# Minibinder variants against an Exiguobacterium DUF4375 protein

The starting design was an 86-residue minibinder that sat with its third and fourth helices against a DUF4375 domain-containing protein from Exiguobacterium.

Target sequence: MHIQTFIFLENEQKHVNITEQDRIQVYIQQKEDWLEDGFLNLDGTISFTQNGIMQGADHSDELAPLWQYYADALKNCLEDGSATFYFPNTPIEVCFKKISENRFSLTIDQEEAVYDTSDFIQAFKQAALSFHQLVEIISDKKYEDDLLEKIESLSQ

Starting design: SISALEVISIASSLFMKGRRDEARELVRRYMLGGFDAEEFQRDFLLYIAAVLKELGYDPEEAKRLIKSFMRTVRDGVSEARKEKAQ

A model of the two together, with the target as the first chain:
Amino acid sequence: MHIQTFIFLENEQKHVNITEQDRIQVYIQQKEDWLEDGFLNLDGTISFTQNGIMQGADHSDELAPLWQYYADALKNCLEDGSATFYFPNTPIEVCFKKISENRFSLTIDQEEAVYDTSDFIQAFKQAALSFHQLVEIISDKKYEDDLLEKIESLSQ
Amino acid sequence: SISALEVISIASSLFMKGRRDEARELVRRYMLGGFDAEEFQRDFLLYIAAVLKELGYDPEEAKRLIKSFMRTVRDGVSEARKEKAQ
């Protein structure tokens, strides 16, 4: 089980995993408009992979609010049994649905997969922390959100 | 009382006329009235996407307008949340 964030590099017209530090550092130094009216100009994808099956990689959007929406939806699913949202700027529907205390389904644009709850939460927290750390670097700590607070509240 | 659909229609019209600050302020005031932010933002997205499709906008222009519009909506929501937290 792993969750990965890819950023879209406009100059290359390609998505790059945020773990590719050297490539991202070059792009960070070249781009001057990371913040626009308090918004983070960072588009990309979030992919979810378990047992060789990948979801989400085909759907690019604004990453900061997308991470926020996923975090809210996961929390609501764990607490209330389900959650539904649309991507920030794209009419793509996402649905979390609890199956049992240790399994839930995630449907992205009508493609469904089932995940182990504990494995997913662990991978989700790690991926969200990695994204938060990238944002701190990119924005020189000027971009604020509550993603870390949201992931700290998950299943503890 | 003004409905969520009426707010969405008015805010969208203000935004399309270049009156972005007024659209943001309308969203802010409405959100102070206690609506669910997630459902409200979803409804804005579906509305503006449908409108731009019906009007036949070029896909790249529509994508850019949707992003700018939804940022305006999220900005109004964020301001309302900060006010409630104070």

On binder helix 3, Q41 hydrogen-bonded to target Y69, R42 and L46 rested on target Y86, and L45 lay against target N89 and T90. Helix 4 faced a more acidic surface, where binder K67 paired with target D43, R71 with target E36 and E62, and R74 with target E62.

All structures and binding changes here came from computational prediction, with nothing measured at the bench. Each trial made its swaps on the reference, the best design up to that point.

## 1. D75->S

Binder D75, on helix 4, leaned on target F39. According to the structural model, D75->S increased binding to the target, and the variant became the reference. The serine only grazed F39, so the benefit may have come from removing a negative charge near an acidic part of the target.

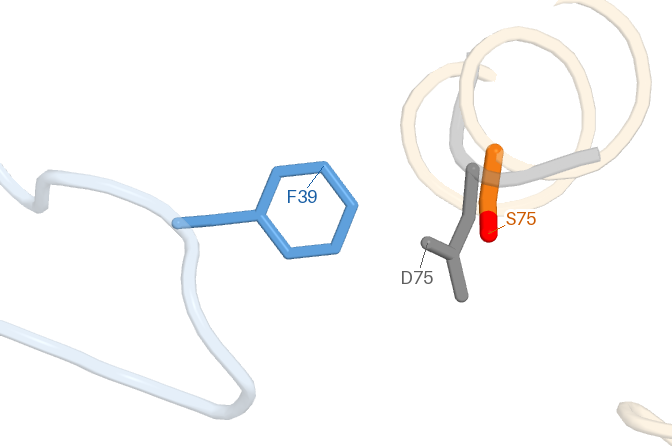
D75->S beside target F39, with the old side chain in gray, the new one in orange and the target in blue. The close-ups each come from a single predicted structure, whose polar contacts are dashed; a bond that most other predictions lack is treated as absent in the text.

## 2. K67->H/M70->I

On helix 4, binder K67 formed a salt bridge with target D43 and touched N89, while binder M70 skimmed target P88 and N89. Relative to the reference, K67->H/M70->I was predicted to bind far worse and was dropped. H67 kept the N89 contact without the salt bridge, and I70 remained marginal. Binder A49 reached target P91, but binder R74 lost its hydrogen bond to N89. The lost polar contacts may have mattered, though neither swap could be blamed alone.

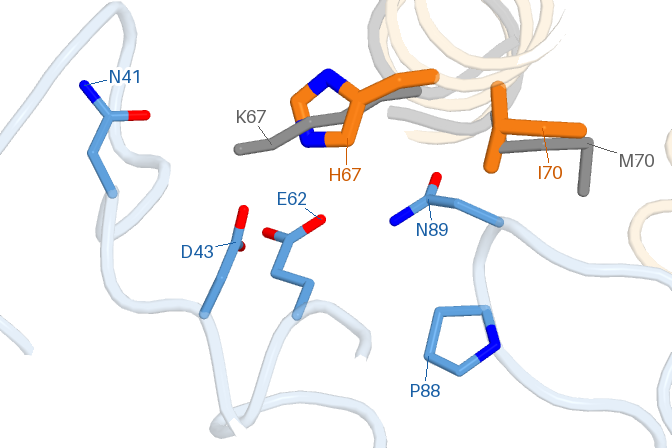
K67->H/M70->I with target N41, D43, E62, P88 and N89.

## 3. I66->T/S75->A

Binder I66 rested against target N89, and binder S75 brushed target F39, both from helix 4. The predicted effect of I66->T/S75->A on binding was neutral, so the reference stood. T66 and A75 made much the same contacts as before, suggesting that neither position was particular about polarity.

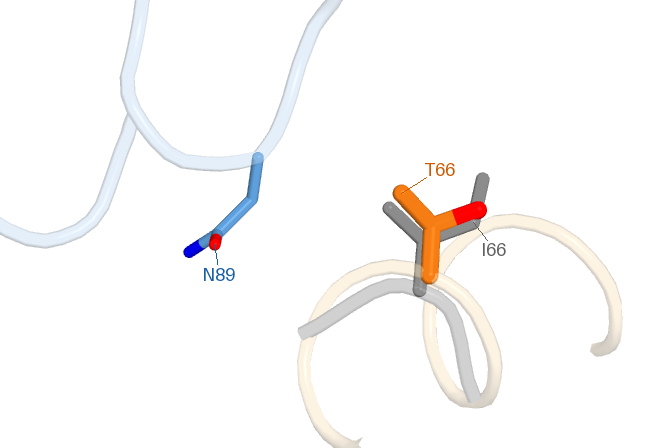
I66->T beside target N89.

## 4. M31->A/K67->R

Binder M31, on helix 2, had no lasting contact with the target, whereas K67 engaged target D43 and N89. In summary, M31->A/K67->R was modelled as a neutral change, and it was not kept. R67 preserved the lysine's contacts and added a hydrogen bond to target N41. One long, positive side chain apparently stood in for another.

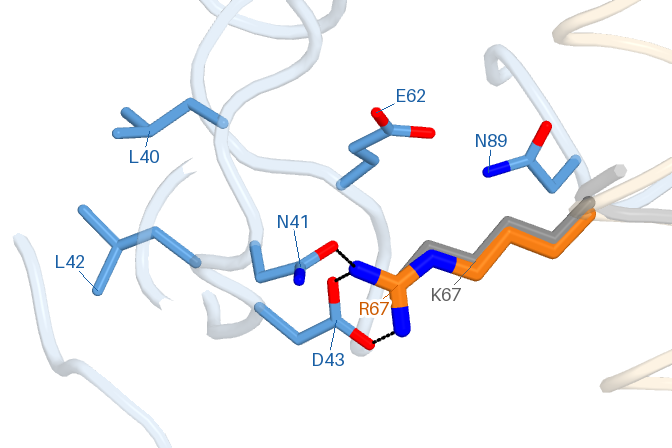
K67->R among target L40, N41, L42, D43, E62 and N89.

## 5. L46->R/R71->K

Binder L46, on helix 3, lay against target Y86. Binder R71, on helix 4, paired with target E36 and E62, rested on F39, and hydrogen-bonded to N41 and the L40 backbone. According to the model, L46->R/R71->K sharply decreased binding, and the pair was discarded.

R46 stayed on Y86 and hydrogen-bonded to it, but K71 made only glancing contact with E36, F39 and N41. Lysine keeps the charge but lacks arginine's broad guanidinium group, which can hold several partners at once. That was a plausible cause, although the swaps were not separated.

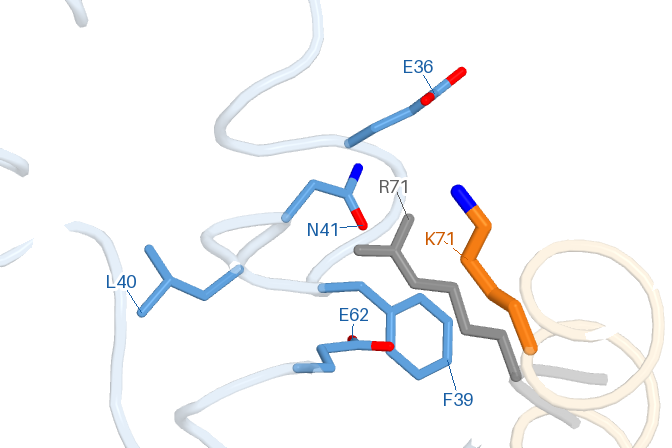
R71->K with target E36, F39, L40, N41 and E62.

## 6. E38->L

Binder E38, on helix 3, held its negative charge close to that of target D72. Relative to the reference, E38->L was expected to bind about the same, and the reference stayed. L38 settled against target Y69 and F85, and binder Q41 also leaned on Y69. The contacts did not explain why trading repulsion for hydrophobic contact brought no gain.

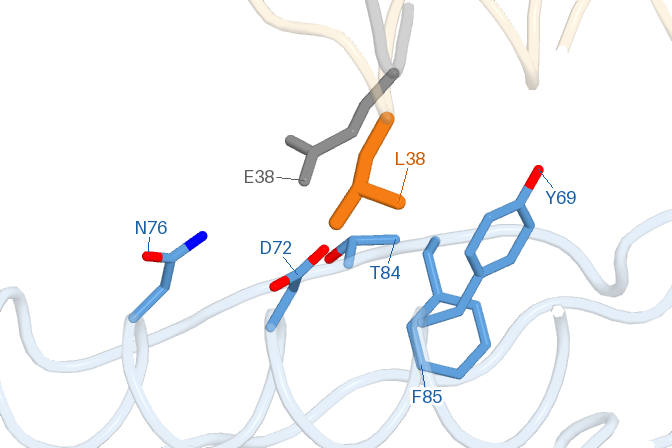
E38->L with target Y69, D72, N76, T84 and F85.

## 7. S75->A

Binder S75, in faint contact with target F39, was now swapped alone. The computed effect of S75->A on binding was neutral, and serine was retained. Alanine touched F39 just as lightly. This suggested that the gain in trial 1 owed more to losing aspartate than to acquiring a hydroxyl.

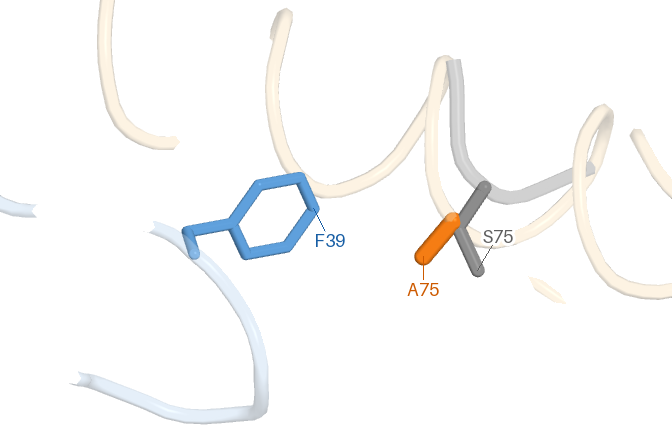
S75->A beside target F39.

## 8. A49->I

Binder A49, on helix 3, made no consistent contact with the target. In summary, A49->I was a predicted improvement and entered the reference. I49 reached target P91, while binder Q41 and R74 closed on target Y69 and binder L45 on target Y86. The larger hydrophobic side chain probably filled space beside the proline ring.

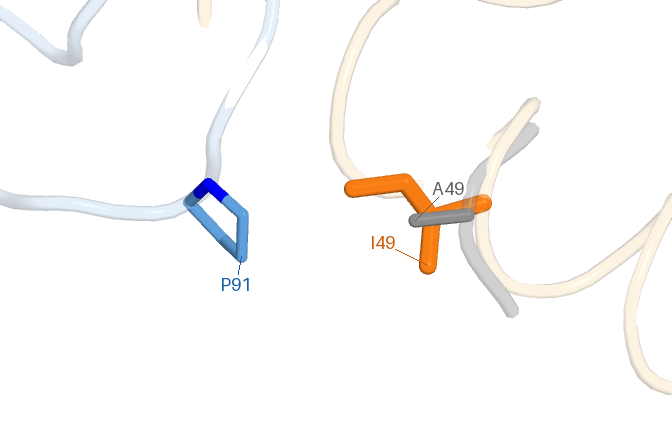
A49->I beside target P91.

## 9. I2->M/E38->L

Binder I2 lay in a loop with no regular target partner, and E38 still faced target D72. According to the structural model, I2->M/E38->L increased binding, and both swaps were carried forward.

M2 found no partner either, while L38 nestled against target Y69, D72, A73 and F85. Binder R74 traded its hydrogen bond to target N89 for one to the P88 backbone. Binder Q41 lost its hydrogen bond to Y69, and K67 its salt bridge to target D43. Leucine may have seated better than in trial 6 because I49 was now present, but a contribution from M2 could not be excluded.

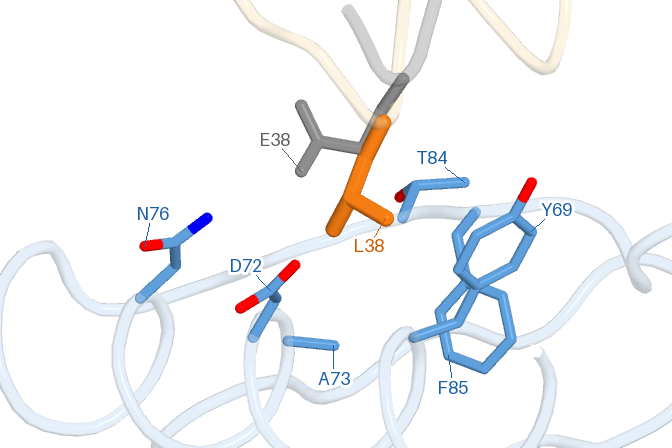
E38->L with target Y69, D72, A73, N76, T84 and F85.

## 10. K67->T

In this reference, binder K67 lay along target E62 and N89. By comparison, K67->T was predicted to bind far worse and was rejected. T67 scarcely reached target N89, T90 and P91, and the binder shifted. Its L38 left target Y69, D72 and A73 and met P65, while its I49 met target Y86 and its K63 target P91. A short, branched side chain probably could not brace helix 4 as lysine had.

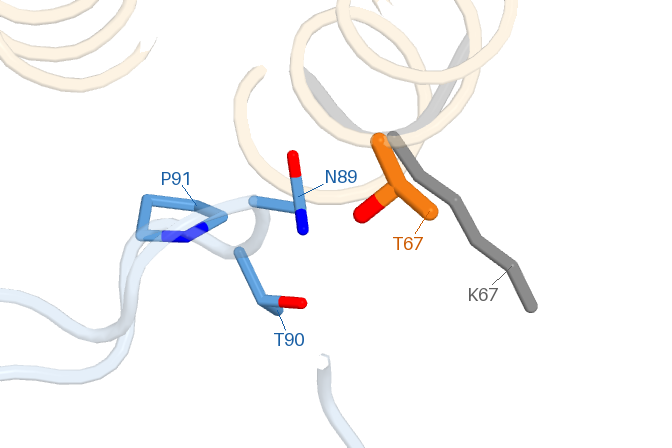
K67->T near target N89, T90 and P91, with the old binder overlaid on the new pose.

## 11. R42->L

Binder R42, on helix 3, rested on Y86 in a target strand. The modelled effect of R42->L on binding was negative, so arginine stayed. L42 still touched Y86, and the polar contacts lost in trial 9 returned, but binder L38 left target D72 and A73, and binder Q41 no longer pressed on target Y69. Arginine may have helped seat this end of the helix.

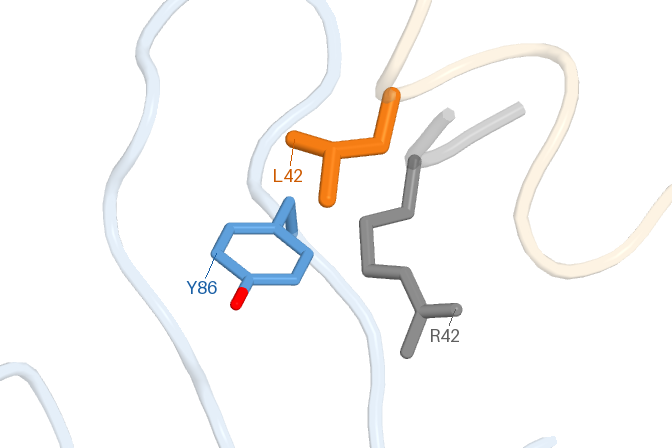
R42->L beside target Y86.

## 12. M70->R

Binder M70 had only a light touch on target P88 and N89. In summary, M70->R was a large predicted setback and was not adopted. R70 formed a salt bridge with target E62, contacted P65 and P88, and hydrogen-bonded to N89. However, binder R74 lost its salt bridge to E62, K67 its contact with E62, and L45 its contact with target T90. The new arginine seemed to compete with its neighbours for a partner they already served.

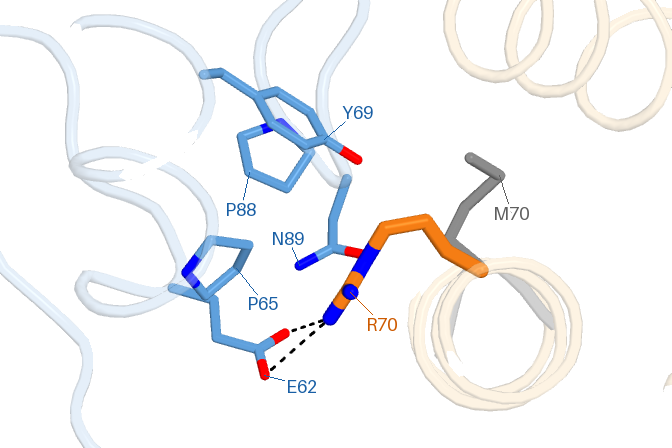
M70->R with target E62, P65, Y69, P88 and N89.

## 13. L45->M

Binder L45, on helix 3, sat against the target loop at N89 and T90. According to the model, L45->M greatly decreased binding, and leucine remained. M45 kept those contacts and extended to target P91. The polar contacts lost in trial 9 again returned, but binder L38 left target D72 and A73, and binder L46 left target Y86. The longer side chain may have nudged helix 3 out of place.

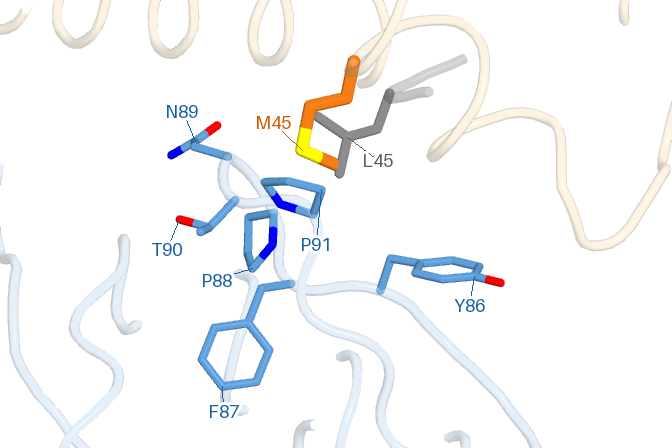
L45->M along target Y86, F87, P88, N89, T90 and P91.

## 14. E39->A/F44->A

Neither E39 nor F44, both on binder helix 3, touched the target consistently. Relative to the reference, E39->A/F44->A was predicted to bind better, and it became the new reference. Neither alanine engaged the target, so contacts did not explain the gain. Less negative charge or altered packing within the binder were possible causes, and neither swap could be credited alone.

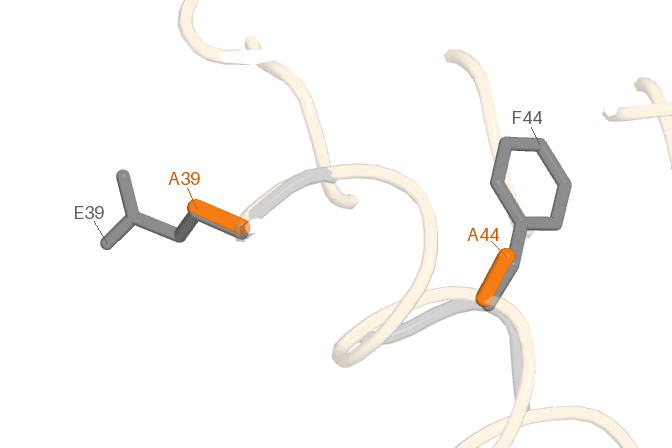
E39->A/F44->A, with no target residue near enough to draw.

## 15. I66->T

Binder I66 still lay against target N89. The predicted effect of I66->T on binding was neutral, and the reference was unchanged. T66 only brushed N89, while binder K67 regained its salt bridge to target D43. As in trial 3, the position appeared tolerant of a smaller, more polar residue.

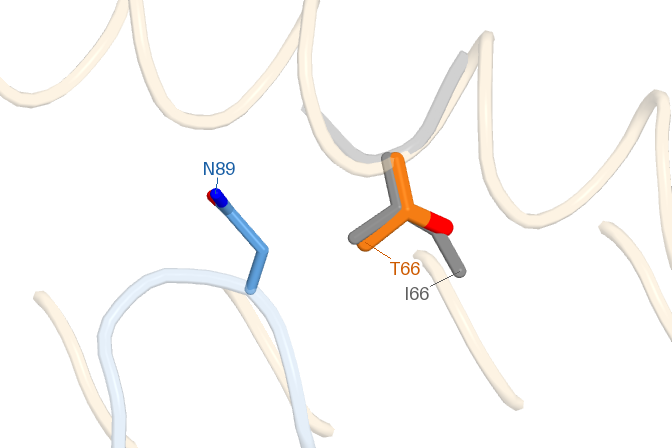
I66->T next to target N89.

## 16. R71->Y/R74->N

Binder R71 engaged target E36, F39, N41 and E62. A turn further along helix 4, R74 paired with target E62, lay against P65 and Y69, and hydrogen-bonded to N89 and the P88 backbone. In summary, R71->Y/R74->N was a predicted setback and was left out. Y71 kept only the F39 contact and N74 hydrogen-bonded to Y69, while binder K67 paired with target D43. Losing positive charge opposite E36 and E62 was the likely cost, though each swap's share was unknown.

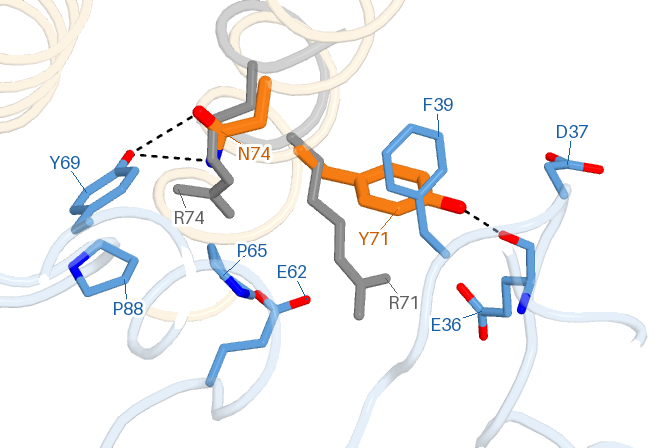
R71->Y/R74->N with target E36, D37, F39, E62, P65, Y69 and P88.

## The final design and the target's preferences

The best design overall came from trial 14. It carried I2->M/E38->L/E39->A/F44->A/A49->I/D75->S and was predicted to bind far better than the start, with a confidently modelled interface.

Final design: SMSALEVISIASSLFMKGRRDEARELVRRYMLGGFDALAFQRDALLYIIAVLKELGYDPEEAKRLIKSFMRTVRSGVSEARKEKAQ

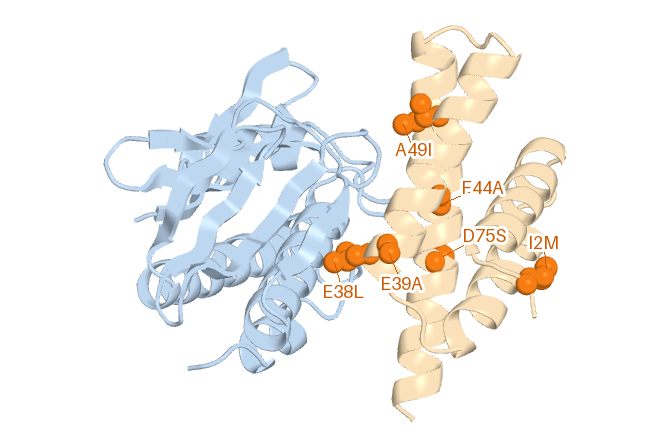
The final complex, with the target in pale blue, the binder in pale orange and side chains that differ from the start as orange spheres.

On binder helix 3, the predictions favored a closely fitted, largely hydrophobic face: L38 against target Y69, D72, A73 and F85, L45 against target Y86, N89 and T90, and I49 against target P91. Binder Q41 lay on Y69, and R42 and L46 on Y86. Hydrophobicity alone was not enough, since arginine outranked leucine at 42, leucine outranked methionine at 45, and L38 was part of a gain only alongside I49 and M2.

On helix 4, they favored long, positive side chains facing the target's acidic loops: lysine at 67, where arginine was also tolerated, and arginines at 71 and 74. Binder R20 and R81 also formed salt bridges, with target D37 and D146 respectively, but were never varied. Position 75 suited a small, uncharged residue, and 66 accepted isoleucine or threonine.

The predictions argued against shortening the basic side chains of helix 4, keeping aspartate at 75, or crowding target E62 with another arginine at 70, where new contacts came at the expense of those the neighbours already made.